Editing a nanobody against General stress protein 26

Target, General stress protein 26 from Bacilli: MDALQTAKQILDHSNVGTMATVYKGKPHSRYMTFFHDELTLYTATSKDTDKVDELQNNPYTHILIGYDGDGVGDTYLEILGETTVSDDESMKEKVWNEKLEGWFEGPDDPKLVILKISPQSMRVMNKKGQAPQEVTL

Starting nanobody, numbered sequentially along the chain: EVQLVESGGGLVQAGGSLRLSCVASGIDIEEDIVAWYRQPPGNERDWVATILKDETKYADSVKGRFTVSRDNAKNTLYLQMNSLEPEDTATYYCWDFDVQIWGQGTLVTVSS

The predicted pose of the binder on its target:
Amino acid sequence: MDALQTAKQILDHSNVGTMATVYKGKPHSRYMTFFHDELTLYTATSKDTDKVDELQNNPYTHILIGYDGDGVGDTYLEILGETTVSDDESMKEKVWNEKLEGWFEGPDDPKLVILKISPQSMRVMNKKGQAPQEVTL
Amino acid sequence: EVQLVESGGGLVQAGGSLRLSCVASGIDIEEDIVAWYRQPPGNERDWVATILKDETKYADSVKGRFTVSRDNAKNTLYLQMNSLEPEDTATYYCWDFDVQIWGQGTLVTVSS
């Protein structure tokens, strides 16, 4: 199976990953839940968070996704991405559900933002017996 | 492993108090939107309270009686429930919006 197919399988089966941002030249990371369209990743959050402020100052992010803690051969994806902070209503409608109403006033609440991560590079990591494999974007 | 684990549920008489805890493992909830929900027996899961940083919001049914808080050093979300009523009987769940995961729940039973 080639690197592109492996990457799509990882994204189809893994929603939770780490997302690194930069603050004053130092890394800051947290777990996020992602959804994807092809190889573009999306996640939702509040614009009132440190991660959004950091990405507005430096849009580059680094993501690790797919590692389940099983060690050798537990294949995962490494992504270097450029992030756009979006309030696009159609994207916000896709992530909306009534469970969010406690904090946001609705899918068009201006505090609800989508982080769109456009991949600049992507590698399949930790495939048994293989070096990291570049994914053709 | 990424998970949320609720505790502190139990049987309490009407008018009593109870404090629930939700311990996060494998994630840091400090800058996440985290919330309490409850599911009364045979009913849908209802929103109770939410916290982001220092801002809190409450459902009208619990406002003034329940307080949500967070201890970042312990990576723990709390729900202080006072003046409990039989209608507060439910399984209480914590939820992290940013990671979109639920805890397994803790049962609170309020007897009249």

All structures and outcomes here are model predictions, and none comes from an experiment.

1. The first step made Lys57→Phe/Val99→Asn in the binder. Lys57 in CDR2 lay against target Trp103 and hydrogen-bonded to its backbone, while Val99 in CDR3 touched target Val16, Tyr31 and Thr33. With these edits, predicted binding was far poorer, and the starting design remained the parent. No reliable complex emerged, so neither edit could be singled out.

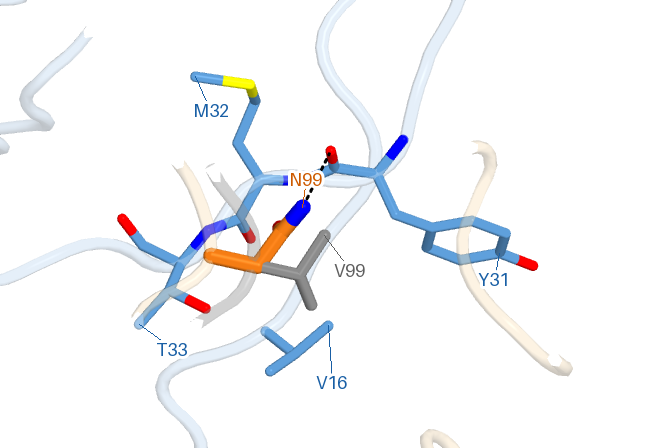
Val99→Asn near target Val16, Tyr31 and Thr33, with the old side chain gray, the new one orange and target residues blue. Only one of the repeated predictions is pictured each time, with dashes for its possible hydrogen bonds; some don't hold up in repeat predictions, and the text doesn't count them.

2. Next came Thr50→Ser/Phe97→Tyr. Thr50 in CDR2 touched target Trp103, and Phe97 in CDR3 met target Ala44, Thr45, Leu100 and Phe104. In predicted binding, the variant was superior to the parent and replaced it. Ser50 kept its contact, while Tyr97 rested on target Leu100 and Trp103 and hydrogen-bonded to the latter's backbone. Adding a polar group while keeping the ring may have helped, though the edits were not separated.

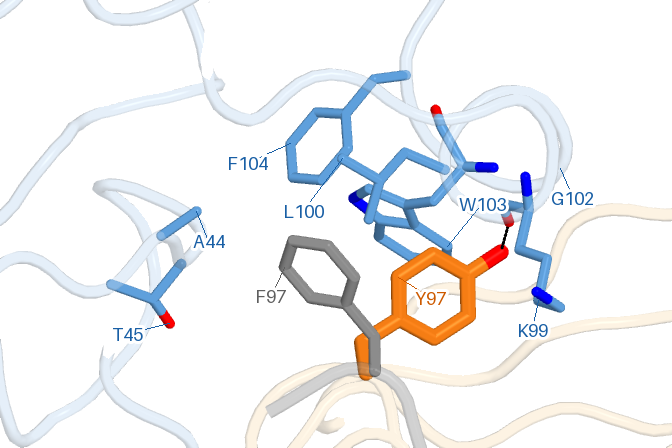
Phe97→Tyr among target Leu100, Trp103 and Phe104.

3. Ser50→Asn/Tyr97→Thr revisited those binder positions, both adjoining target Trp103. When the pair was introduced, modelled binding weakened sharply, and it was dropped. The binder could not be placed with confidence. Threonine was perhaps too short to replace the ring.

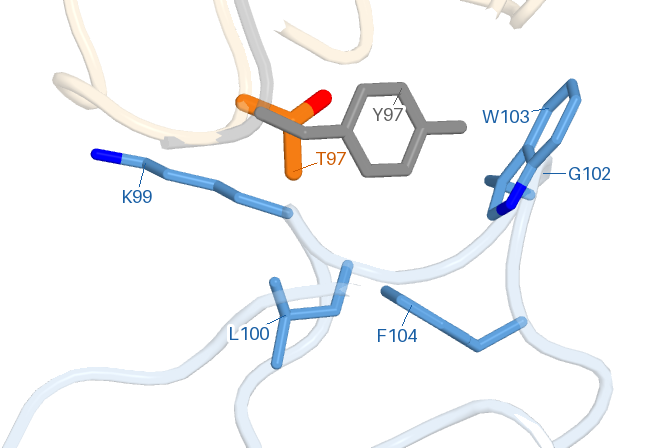
Tyr97→Thr near target Leu100 and Trp103.

4. Lys57→Tyr altered only the CDR2 lysine bonded to the backbone of target Trp103. Against the parent, it was predicted to make a far poorer binder and was discarded. No dependable pose formed. Together with step 1, this suggested that a rigid ring could not stand in for lysine's flexible, positively charged chain.

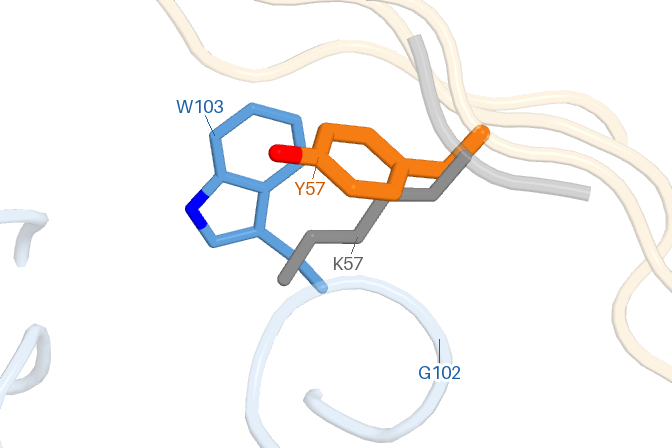
Lys57→Tyr beside target Gly102 and Trp103.

5. This step made Glu31→Gln/Trp95→Glu. Glu31 in CDR1 formed salt bridges with target Arg30 and Lys51, and Trp95 in CDR3 leaned on target Lys99. With both edits, binding was expected to be much poorer, so the parent stayed. The pose was uncertain, and losing either the charge or the large ring could have been responsible.

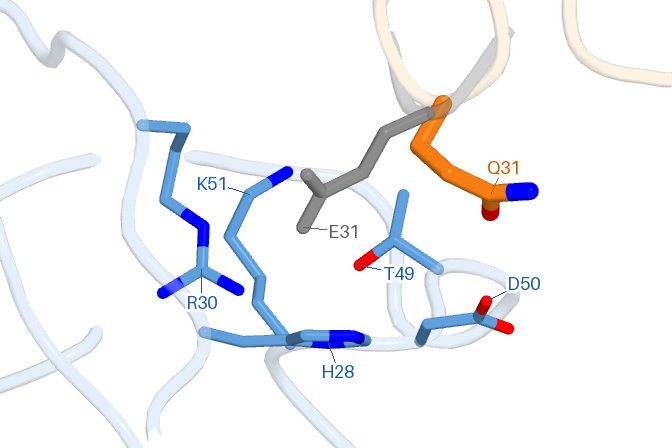
Glu31→Gln near target Arg30, Asp50 and Lys51.

6. Ile33→Asn/Lys53→Gly followed. Ile33 in CDR1 contacted target Ser46, Trp103 and Phe104, while Lys53 in CDR2 paired with target Asp50 and bonded to the Asp48 backbone. In modelled binding, the variant was greatly inferior and was set aside. It found no convincing pose. Asparagine probably suited the aromatic patch badly, and glycine could form no salt bridge.

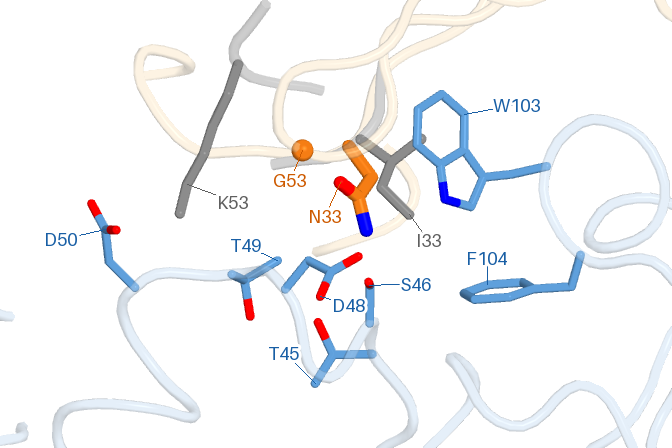
Ile33→Asn/Lys53→Gly laid onto the parent's pose near target Asp48, Asp50, Trp103 and Phe104.

7. Ser50→Ile/Val99→Ala changed the binder's serine beside target Trp103 and its valine against target Val16, Tyr31 and Thr33. Once these were introduced, predicted binding weakened, and the parent was retained. Ile50 touched target Gly102 and Trp103, Ala99 kept only target Tyr31, and binder Tyr97 lost its bond to the Trp103 backbone. Extra bulk at position 50 may have disturbed that arrangement.

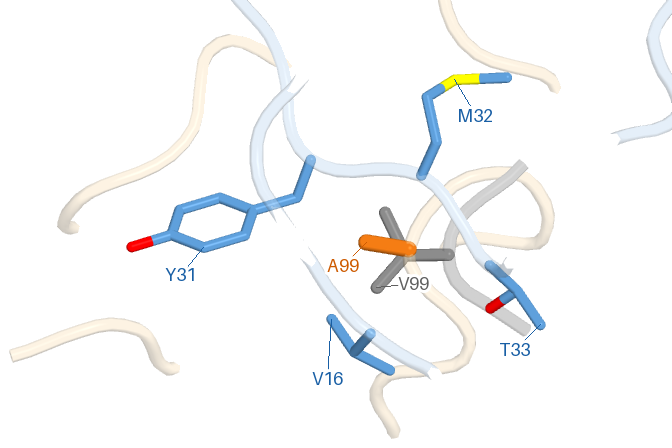
Val99→Ala near target Val16, Tyr31 and Thr33.

8. Ile33→Asp/Tyr97→Leu replaced binder residues flanking target Trp103, the isoleucine also touching Phe104 and the tyrosine Leu100. Against the parent, the result was predicted to be a much poorer binder and was dropped. Its placement was unresolved. Burying a charge among aromatic rings is usually costly, and leucine lacked tyrosine's ring and hydroxyl.

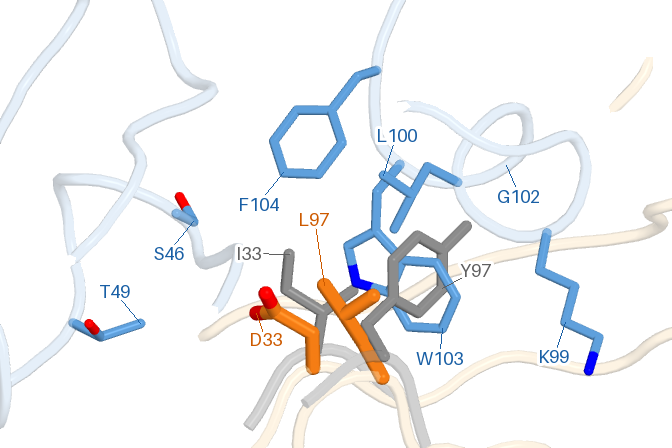
Ile33→Asp/Tyr97→Leu around target Leu100, Trp103 and Phe104.

9. Ile33→Met alone changed the CDR1 residue touching target Ser46, Trp103 and Phe104. With this edit, predicted binding was far better, and the variant became the parent. Met33 left Ser46, kept both rings and reached target Leu100. Its longer, unbranched chain probably fitted the hydrophobic patch more fully. Nearby, binder Glu31 lost target Arg30 but gained contacts with Thr49 and the Asp50 backbone.

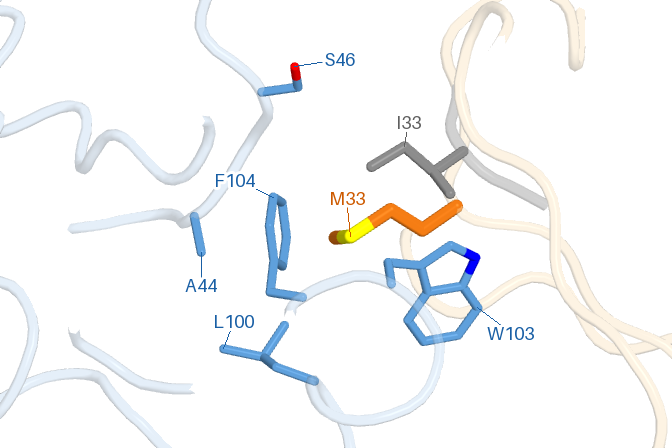
Ile33→Met among target Ser46, Leu100, Trp103 and Phe104.

10. The next edits were Glu31→Leu/Lys53→Glu. Binder Glu31 paired with target Lys51 and bonded to the neighboring backbone, while binder Lys53 paired with target Asp50. In computed binding, the variant was inferior and was not kept. Leu31 now touched target His28 and Arg30, and Glu53 bonded to the Asp50 backbone but brought like charges together. Losing the salt bridges plausibly outweighed the new contacts.

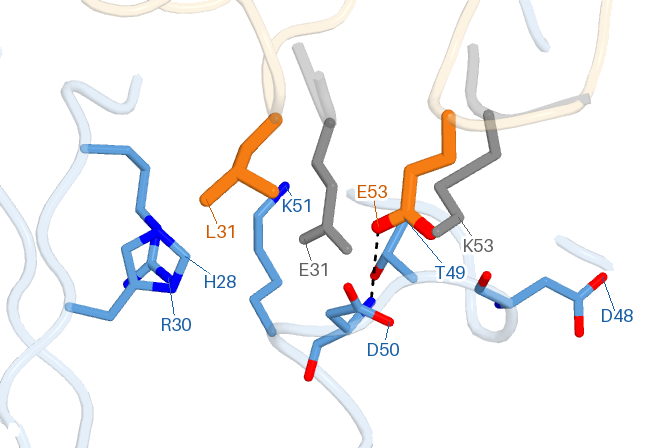
Glu31→Leu/Lys53→Glu near target Arg30, Asp50 and Lys51.

11. Lys53→Glu/Asp98→Gly combined the same reversal opposite target Asp50 with an edit in CDR3, where Asp98 made backbone hydrogen bonds to target Thr33. When these were introduced, modelled binding weakened, leaving the parent in place. Gly98 preserved those bonds, but Glu53 only grazed the target and binder Glu31 lost several contacts. Charge repulsion or a floppier CDR3 could have contributed.

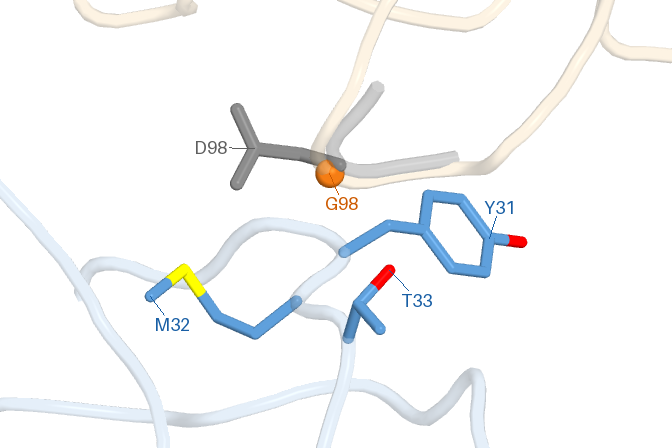
Asp98→Gly beside target Tyr31, Met32 and Thr33.

12. Val34→Ile/Val99→Ala came next. Val34 in CDR1 made a backbone hydrogen bond with target Trp103, and binder Val99 touched target Tyr31. Against the parent, this was predicted to be a better binder, and both edits were carried forward. Ile34 kept the bond and Ala99 hardly met the target, so these contacts did not explain the gain. The effect may have been indirect, since binder Tyr97 gained a hydrogen bond to target Asn97 and binder Trp95 regained target Lys99.

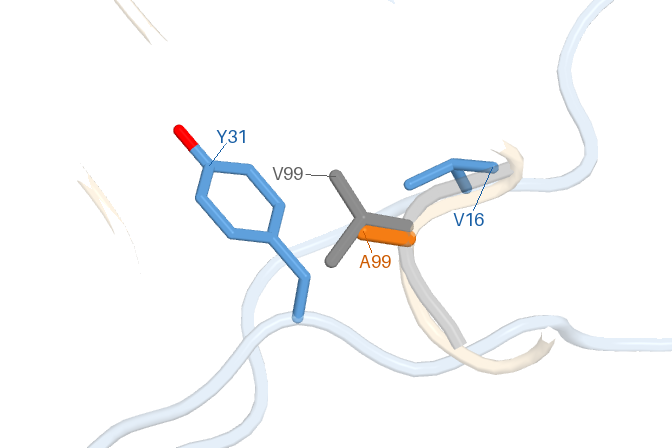
Val99→Ala near target Val16 and Tyr31.

13. Ser50→Arg replaced the binder serine that nestled against target Gly102 and Trp103 and bonded to the Gly102 backbone. With this edit, binding was expected to be far poorer, and the parent stood. Arg50 bonded to the backbone of both residues, but binder Met33 lost target Leu100 and binder Ile34 lost its bond to Trp103. Crowding was a plausible cause, consistent with the asparagine and isoleucine variants.

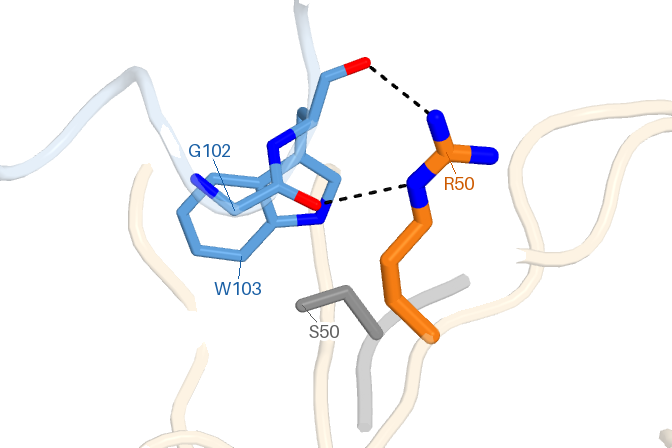
Ser50→Arg against target Gly102 and Trp103.

14. Trp95→Gln/Asp98→Phe edited CDR3, where Trp95 covered target Lys99 and Trp103, and Asp98 lay along target Met32 and Thr33. In predicted binding, the variant was markedly inferior and was discarded. Phe98 kept the backbone bonds and reached target Thr45, but Gln95 scarcely met Trp103, and binder Met33 lost target Leu100. The missing tryptophan ring may have mattered, as in step 5.

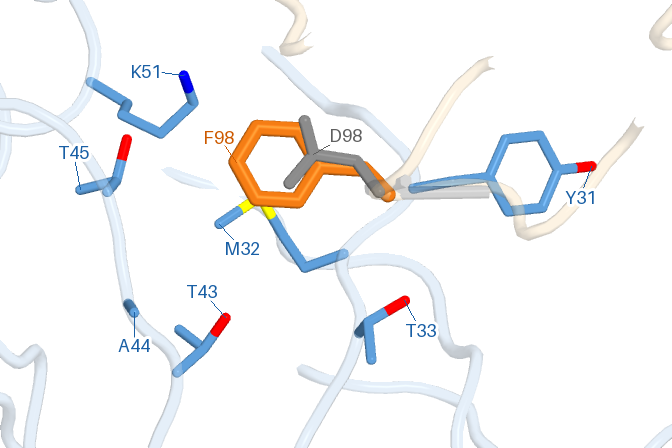
Asp98→Phe near target Met32, Thr33 and Thr45.

15. Ala35→Asp/Tyr97→Phe changed a CDR1 alanine touching target Trp103 and the CDR3 tyrosine that contacted target Thr33, Lys99, Leu100 and Trp103 and bonded to Asn97. Once they were introduced, computed binding weakened greatly, and the parent was kept. No trustworthy pose remained. Because the starting design had accommodated Phe97, the new charge beside Trp103 seemed the likelier cause.

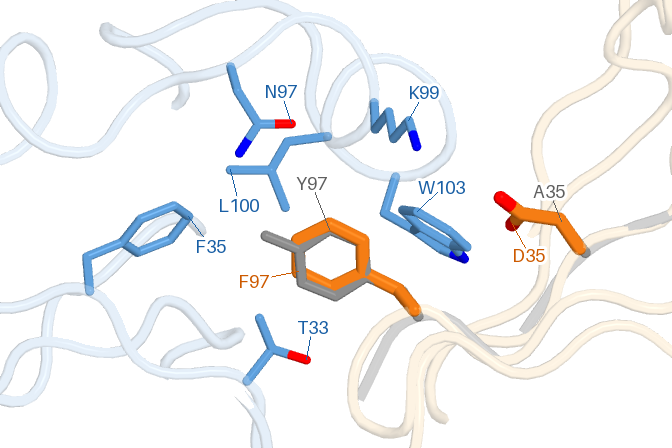
Ala35→Asp/Tyr97→Phe laid onto the parent's pose near target Asn97, Leu100 and Trp103.

The best design came from step 12 and carried Ile33→Met/Val34→Ile/Thr50→Ser/Phe97→Tyr/Val99→Ala. It had a confidently modelled interface and was predicted to bind far better than the start.

Final sequence: EVQLVESGGGLVQAGGSLRLSCVASGIDIEEDMIAWYRQPPGNERDWVASILKDETKYADSVKGRFTVSRDNAKNTLYLQMNSLEPEDTATYYCWDYDAQIWGQGTLVTVSS

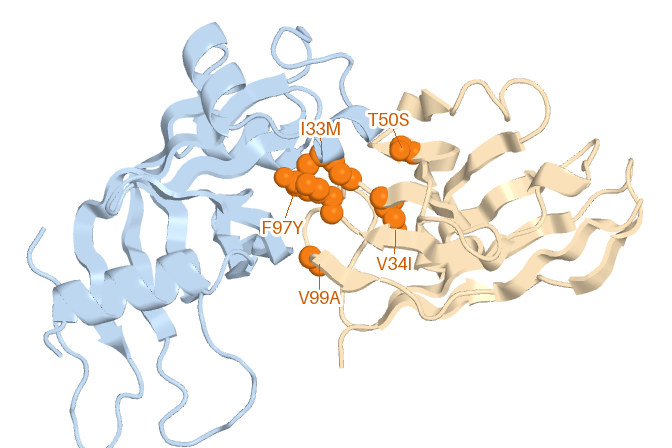
The final complex, with the target pale blue, the binder pale orange and side chains differing from the start as orange spheres.

The predictions favor a binder that encloses target Trp103 and its neighbors Leu100 and Phe104. On the binder, that means flexible, hydrophobic methionine at 33, the clearest single gain, with small residues at 35 and 50 and aromatic rings at 95 and 97, preferably tyrosine at 97. Binder Lys57 lies over the same tryptophan and, in the final model, pairs with target Glu105.

At the edges, the models favor binder Glu31 opposite target Lys51, lysine over glutamate at binder position 53 near target Asp50, and backbone pairing between binder Asp98 and target Thr33. Alanine suffices at binder position 99. They disfavor bulk at 50 and rings at 57 and, on the weaker evidence of paired edits, polar or acidic residues at 33 and 35 and loss of the rings at 95 and 97.